# A helical minibinder on the surface of YdfQ

The surface we're looking at belongs to YdfQ, a thioredoxin-like protein from Bacillales. It is mostly loop, with a little helix and strand alongside. One loop displays leucine, isoleucine and phenylalanine in a row, another sets an arginine beside a second phenylalanine, and charged side chains lie around them. A 94-residue minibinder covers this patch with its first two helices.

Here is the target: MKKVHELTTIKMTEEFLQNHALSFLFVSRPDCSVCHAVLPKLRELLDKYPQIHLGHIDASKVEEVAEKFLIFTVPIMLLMIEGKEYIREDRFVRFDQLEEKLDQIYEMYTE

And here is the starting binder: QEVAAMERELERIRAELRREGVTEDEIFDVLGGLGDLFREFLLAGITDENRDRFMASVREFLAEALRDNPELAERLVDRMEQFMERFMEKHRAQ

Co-folded model of the target and the binder:
């Protein structure tokens, strides 16, 4: 099961993005039941991609994340490549479509 | 600041949708769509032209999302127009 890095400050989030060329951010809030259901599916999918590092951010604790990533609702799932946003999904994520996007990007980037 | 202003407006809209008996799934869809449109507006740049495009998109979105309650859709459009007037005035003052 893909390791989840808990990012508890905006500084940790910024360092996570700097230290991992392929970073996937999962942004949630404690009262988000959909977030609870999505995270296990996301972890299972990301097991296919060893070089993608998964970070979790609780938006109620890291309030700066909403401004930094223009987040208005949760869950939000972001693929970041060298600090730049390439994929953005919300609660309506289609995991088969996300997998297709990740396959294309991962193959291109990890050559 | 800019994101916080919209977040507060979305919370007011959430409260109104709940009072109207809109389901939580529909509320989430409405707020998510408005948030996405505002994100696109911010990324395009804060200009009168882009504000007008944003409002055109909001009108189209709310008419479809709330097609069963067009009076509610129009009230939310009016609310968003008032929000954007205040937002643009505050932005110009900076």
């Amino acid at each position: 099961m893909k390791k989840v890095h808990e990012l508890t400050t905006i500084k940790m989030t910024e360092e996570f993005l700097q230290n991992h060329a392929l970073s996937f951010l999962f942004v949630s809030r404690p009262d988000c039941s959909v977030c609870h259901a999505v995270l296990p599916k996301l972890r299972e999918l990301l097991d296919k991609y060893p070089q993608i590092h998964l970070g979790h951010i609780d938006a109620s604790k890291v309030e700066e994340v909403a401004e930094k990533f223009l987040i208005f609702t949760v869950p939000i799932m972001l693929l970041m490549i060298e600090g730049k946003e390439y994929i953005r999904e919300d609660r309506f994520v289609r995991f088969d479509q996300l997998e297709e996007k990740l396959d294309q990007i991962y193959e291109m980037y990890t050559e | 600041q800019e994101v916080a202003a919209m977040e507060r407006e979305l919370e007011r809209i959430r409260a109104e949708l709940r009072r109207e008996g809109v389901t939580e799934d529909e509320i989430f869809d409405v707020l998510g769509g408005l948030g996405d449109l505002f994100r696109e507006f911010l990324l395009a740049g804060i200009t009168d032209e882009n504000r007008d495009r944003f409002m055109a998109s909001v009108r189209e979105f709310l008419a479809e999302a709330l097609r069963d309650n067009p009076e509610l859709a129009e009230r939310l459009v009016d609310r968003m127009e008032q929000f954007m007037e205040r937002f643009m005035e505050k932005h110009r003052a900076q």

Every structure and outcome here is a computed prediction, untested by experiment. We compare each mutant with the incumbent, the best design so far.

## Helix 1 and the hydrophobic loop

Let's talk about V3M. It is predicted to hurt binding. The binder's V3, early in helix 1, nestles against target A66, E67, L70 and F72, with a backbone hydrogen bond to E67. Methionine may be too long for that niche, but the mutant cannot be placed reliably on the target, so we have no new contacts to inspect. We keep valine.

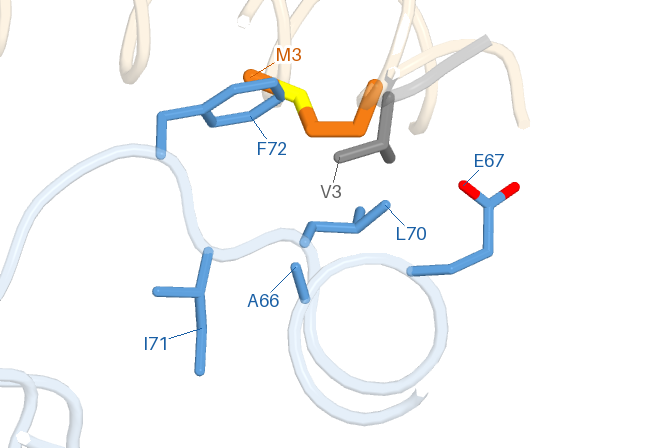
V3M, overlaid on the earlier pose near target A66, E67, L70, I71 and F72, with the old side chain gray, the new one orange and target residues blue. Only one of the repeated predictions is pictured each time, with dashes for its possible hydrogen bonds; the text follows the consensus of the predictions, so the two can differ.

E7N makes predicted binding much stronger. One turn along helix 1, the glutamate only grazes target R29, A66, I71 and F72, whereas asparagine hydrogen-bonds to the backbone of I71. A short, neutral amide seems suited to reaching that backbone without bringing a charge up against hydrophobic side chains. This mutant becomes the incumbent.

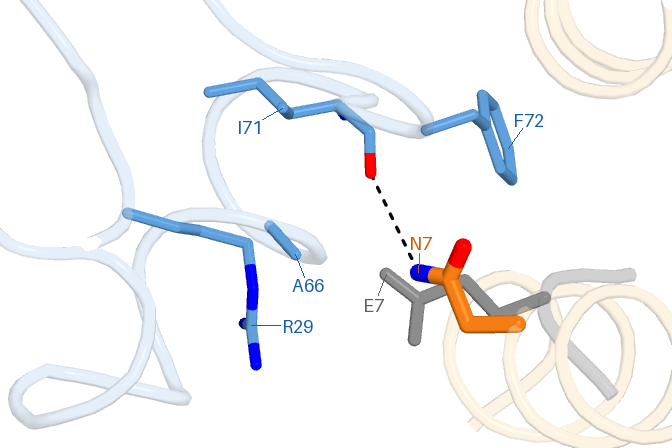
E7N beside target R29, A66, I71 and F72.

## Helix 4, outside the contact patch

Carrying E89R, the binder is expected to attach about as firmly as before. Neither side chain at this helix 4 position keeps contact with the target, which probably explains why reversing the charge matters so little. Binder F28 picks up target T73, without evident benefit. E89 stays.

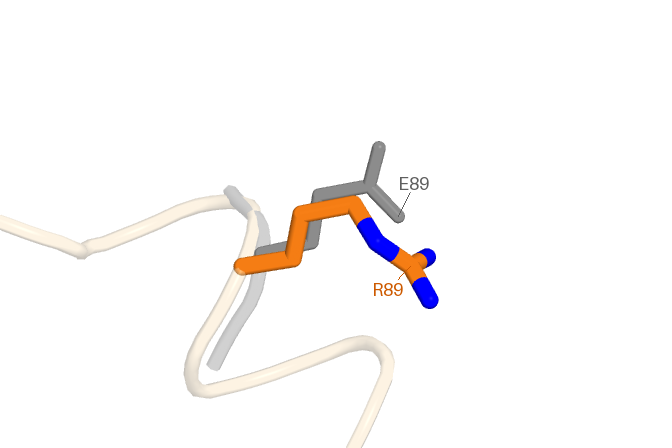
E89R, with no target residue near enough to draw.

## Around target E67, L70 and I71

The V3H mutant is a far weaker predicted binder than the incumbent. Histidine touches the same four target residues as valine and hydrogen-bonds to the backbones of A66 and I71. But binder N7 loses its bond to I71, and binder F38 leaves target F72. The larger ring apparently makes its contacts at the expense of more useful ones, so we retain valine.

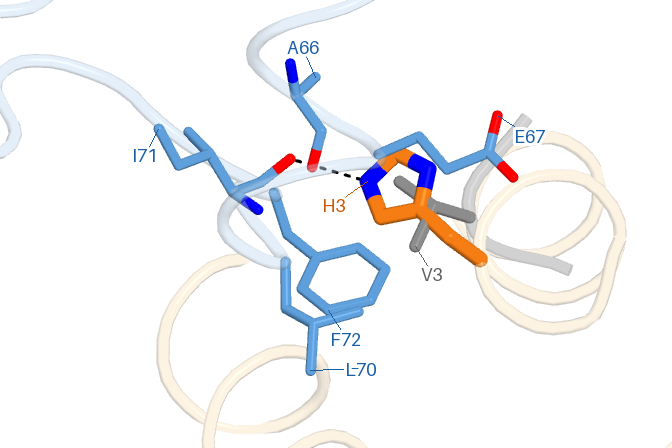
V3H among target A66, E67, L70, I71 and F72.

After E2Y, the modelled interface is plausibly less stable. Binder E2 sits near target E67, so you might expect removing a negative charge to help. Tyrosine even makes a backbone hydrogen bond to E67, as does binder A4. These contacts don't explain the decline, and the glutamate remains.

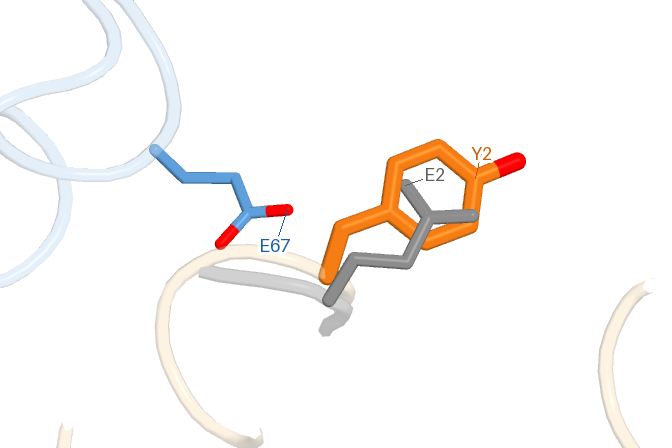
E2Y next to target E67.

Versus the incumbent, R39G is predicted to be much the weaker binder. From helix 2, the arginine lies against target L70, F72 and R88 and forms a salt bridge with E85. Glycine scarcely reaches L70 and F72. The lost packing and charge pairing probably outweigh any repulsion from R88, and glycine may also loosen the helix. We keep arginine.

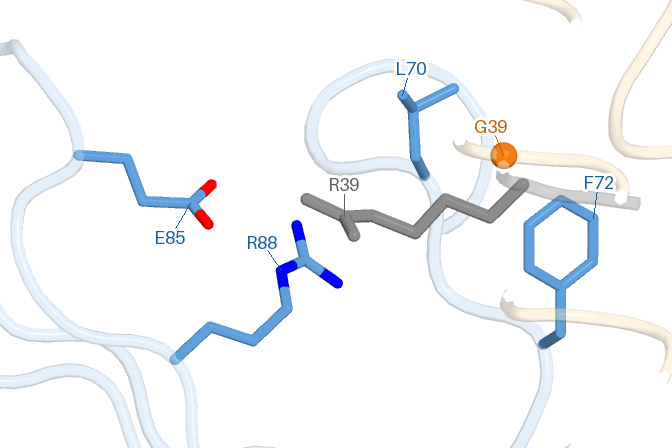
R39G with target L70, F72, E85 and R88.

Now let's talk about N7W. It badly hurts computed binding. Tryptophan trades the hydrogen bond to target I71 for packing against target R29, A59, I71 and F72. Meanwhile, binder V3 loses its contact with A66 and its backbone bond to E67, suggesting that the bulky ring displaces the start of helix 1. Asparagine stays.

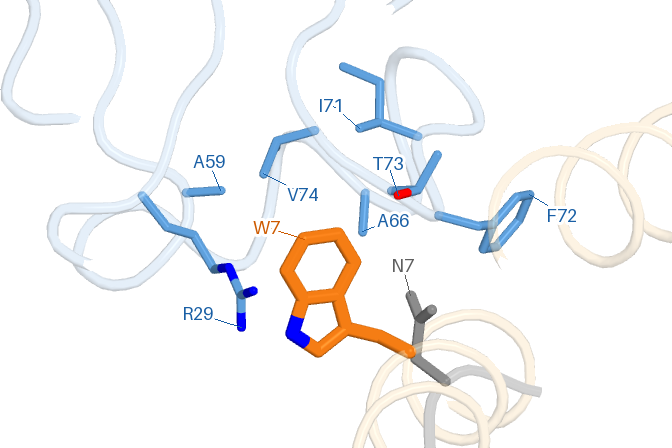
N7W amid target R29, A59, A66, I71, F72, T73 and V74.

L43F makes predicted binding much weaker. Both side chains rest on target L70 from helix 2, but the mutant loses a salt bridge elsewhere, between binder D29 and target R91. Perhaps the rigid ring shifts the helix, though the local contacts hardly account for so large a drop. We hold on to leucine.

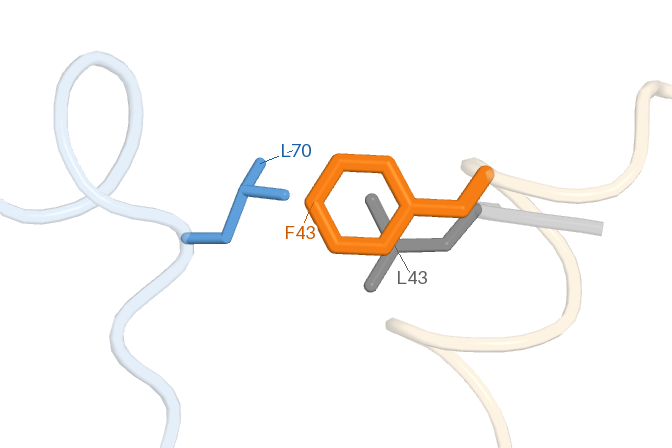
L43F against target L70.

Carrying N7A, the binder is expected to attach far less firmly. Alanine cannot make asparagine's hydrogen bond to target I71 and only brushes F72. The bridge from binder D29 to target R91 also disappears. Since both a small and a large replacement do poorly, the position seems to need that particular polar contact, and N7 remains.

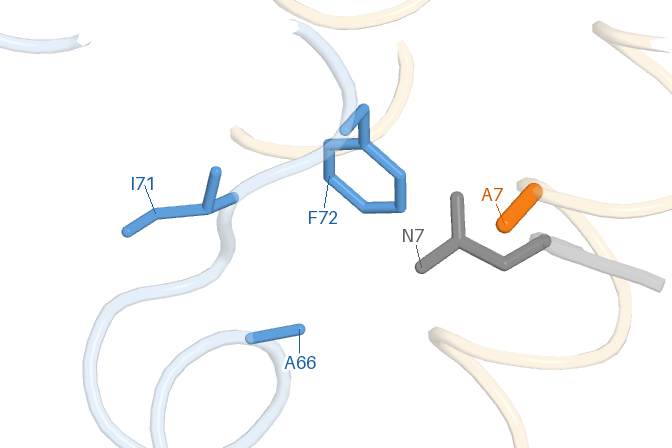
N7A near target A66, I71 and F72.

## The two phenylalanine loops

The D29R mutant is a stronger predicted binder than the incumbent. On helix 2, the aspartate forms a salt bridge with target R91. Arginine gives that up and lies against target F92 instead. Its long chain and flat, charged tip both suit an aromatic neighbor, and that may be worth more than a salt bridge competing with water. The incumbent now carries E7N/D29R.

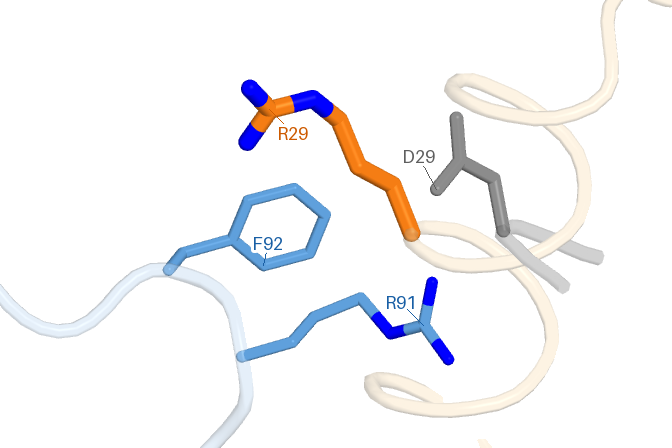
D29R beside target R91 and F92.

The modelled interface after N7R is plausibly less stable. Arginine preserves the incumbent's packing on target F72, but loses the hydrogen bond to I71 and brings a positive charge near the target's own R29. A salt bridge gained between binder D25 and target R91 apparently cannot compensate. We stay with asparagine.

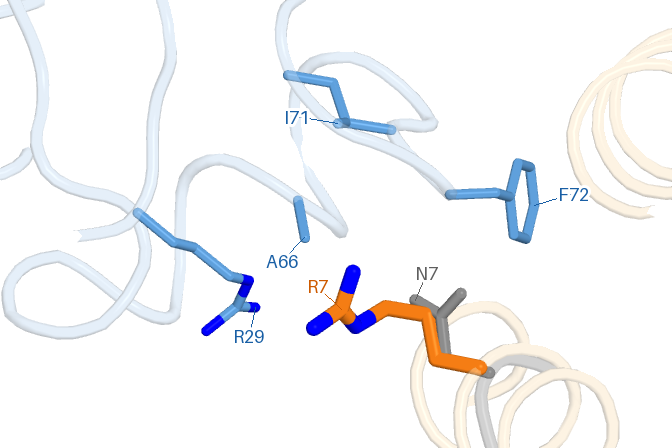
N7R with target R29, A66, I71 and F72.

Against the incumbent, G35F is computed to be by far the weaker binder. This helix 2 glycine only skims target F72, while phenylalanine reaches L70, I71 and F72. Binder F28 and L31 gain contacts too. However, binder V3 and M6 both lose target F72, and binder R29 loses target F92. The ring seems to intrude on space the existing fit requires, so we keep glycine.

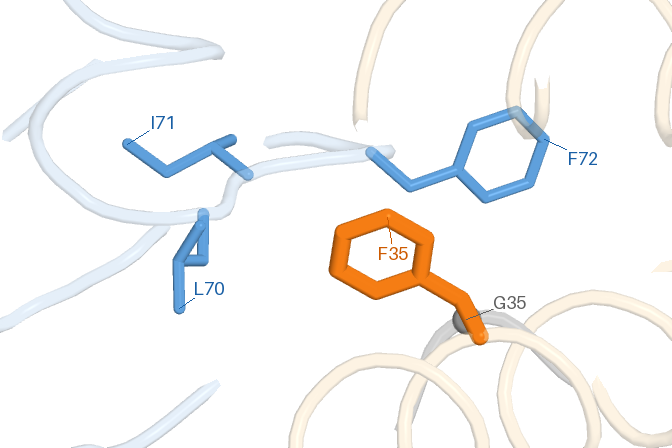
G35F facing target L70, I71 and F72.

Let's turn to A4P. It hurts binding in the prediction. Alanine and proline both make only glancing contact with target E67, so the contacts offer no explanation. Proline lacks a backbone amide hydrogen and restricts the chain, which might disturb the start of helix 1. Alanine stays.

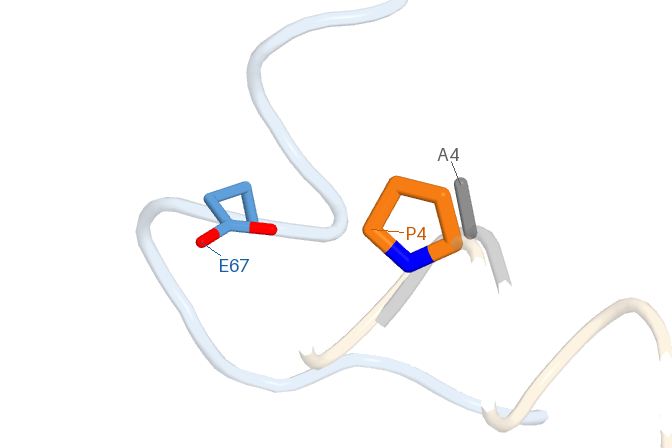
A4P near target E67.

F38L makes modelled binding weaker. Leucine still meets target F72 from helix 2, and binder R39 and L42 now touch that ring as well, but binder V3 loses target L70. A smaller, nonaromatic side chain may let the surrounding cluster settle into a poorer fit. We retain phenylalanine.

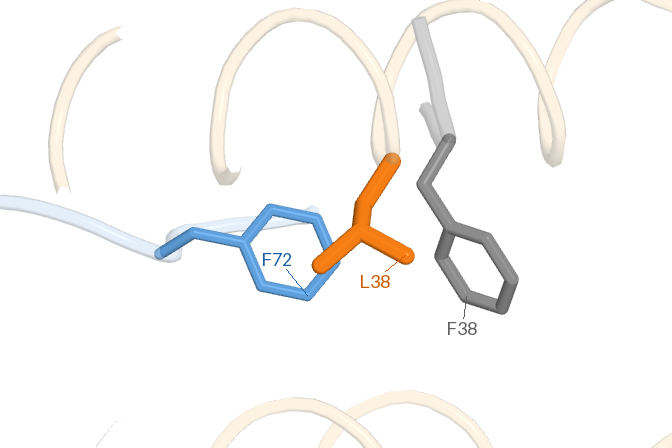
F38L against target F72.

## Target R91 and F92, and the binder's periphery

Carrying F28W, the binder is predicted to attach much more firmly. In the incumbent, this helix 2 phenylalanine leans only on target R91. Tryptophan keeps that contact and adds T73 and F92. Its broader ring system spans both target loops, a likely source of the gain. We carry this substitution forward.

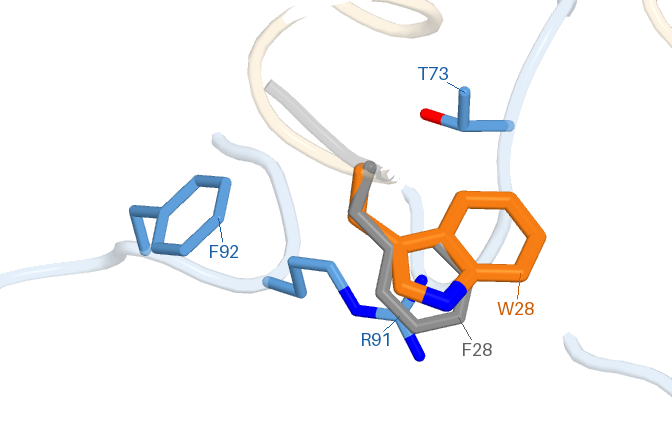
F28W with target T73, R91 and F92.

The E81R mutant is about level with the incumbent in predicted binding. We're back on helix 4, where neither glutamate nor arginine has a lasting partner on the target, so there is presumably little to gain or lose. The incumbent stands.

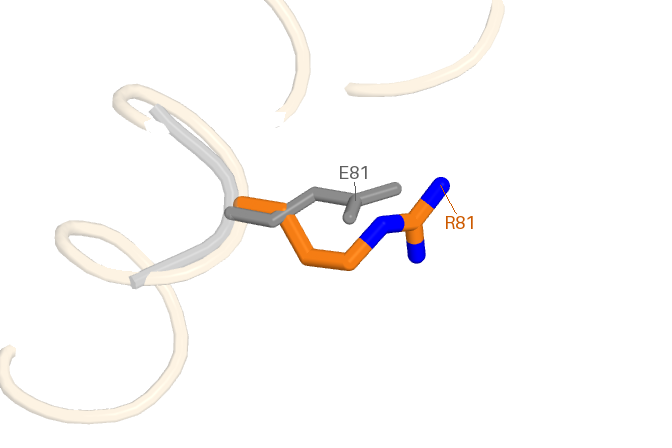
E81R, with no target residue within drawing distance.

After R29F, the computed interface is plausibly less stable. Phenylalanine touches target F92 just as the binder's arginine does, but neighboring W28 loses target T73 and F92. The two adjacent binder rings may compete for the same surface, where flexible arginine leaves room. We keep arginine.

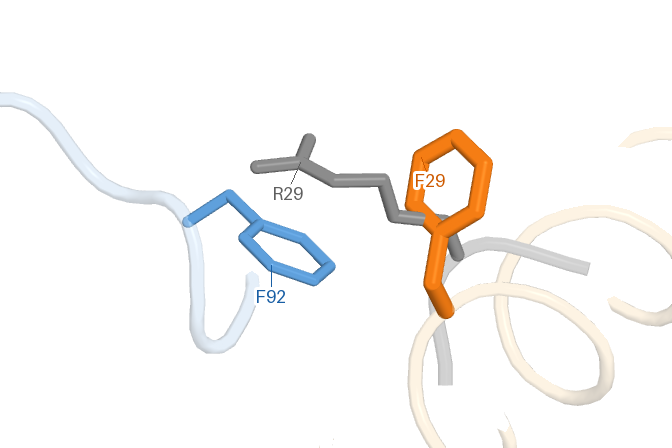
Binder substitution R29F beside target F92.

## The interface as a whole

The best design in the series is E7N/F28W/D29R. It is predicted to bind far better than the starting binder, with a confidently modelled interface.

Here is its sequence: QEVAAMNRELERIRAELRREGVTEDEIWRVLGGLGDLFREFLLAGITDENRDRFMASVREFLAEALRDNPELAERLVDRMEQFMERFMEKHRAQ

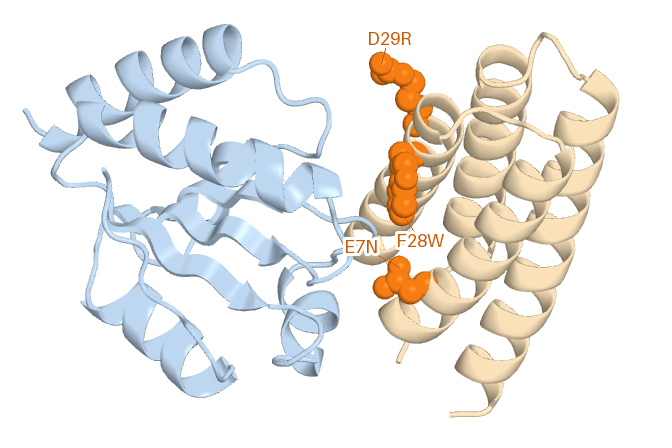
The whole final complex, with the target pale blue, the binder pale orange and side chains that differ from the start as orange spheres.

So what does this target want? Around its L70 to F72 loop, the predictions favor a closely fitted hydrophobic cluster from the binder: compact valine at 3, aromatic phenylalanine at 38 and leucine at 43, with glycine leaving room at 35. Binder M6 and L10 also touch F72, though neither is varied here. Asparagine at 7 supplies a neutral hydrogen bond to the target's I71 backbone. Arginine is favored over glycine at 39, where it packs against target L70 and R88, although its salt bridge to E85 is absent from the final model.

At target R91 and F92, the predictions favor a broad tryptophan at binder position 28, with a flexible arginine beside it at 29. They disfavor extra bulk at 3, 7, 35 and 43, charge or a bare methyl at 7, tyrosine at 2, proline at 4 and phenylalanine at 29, and they are largely indifferent to the two charge reversals on helix 4. Whenever a substitution adds contacts on this surface, check which ones its neighbors give up.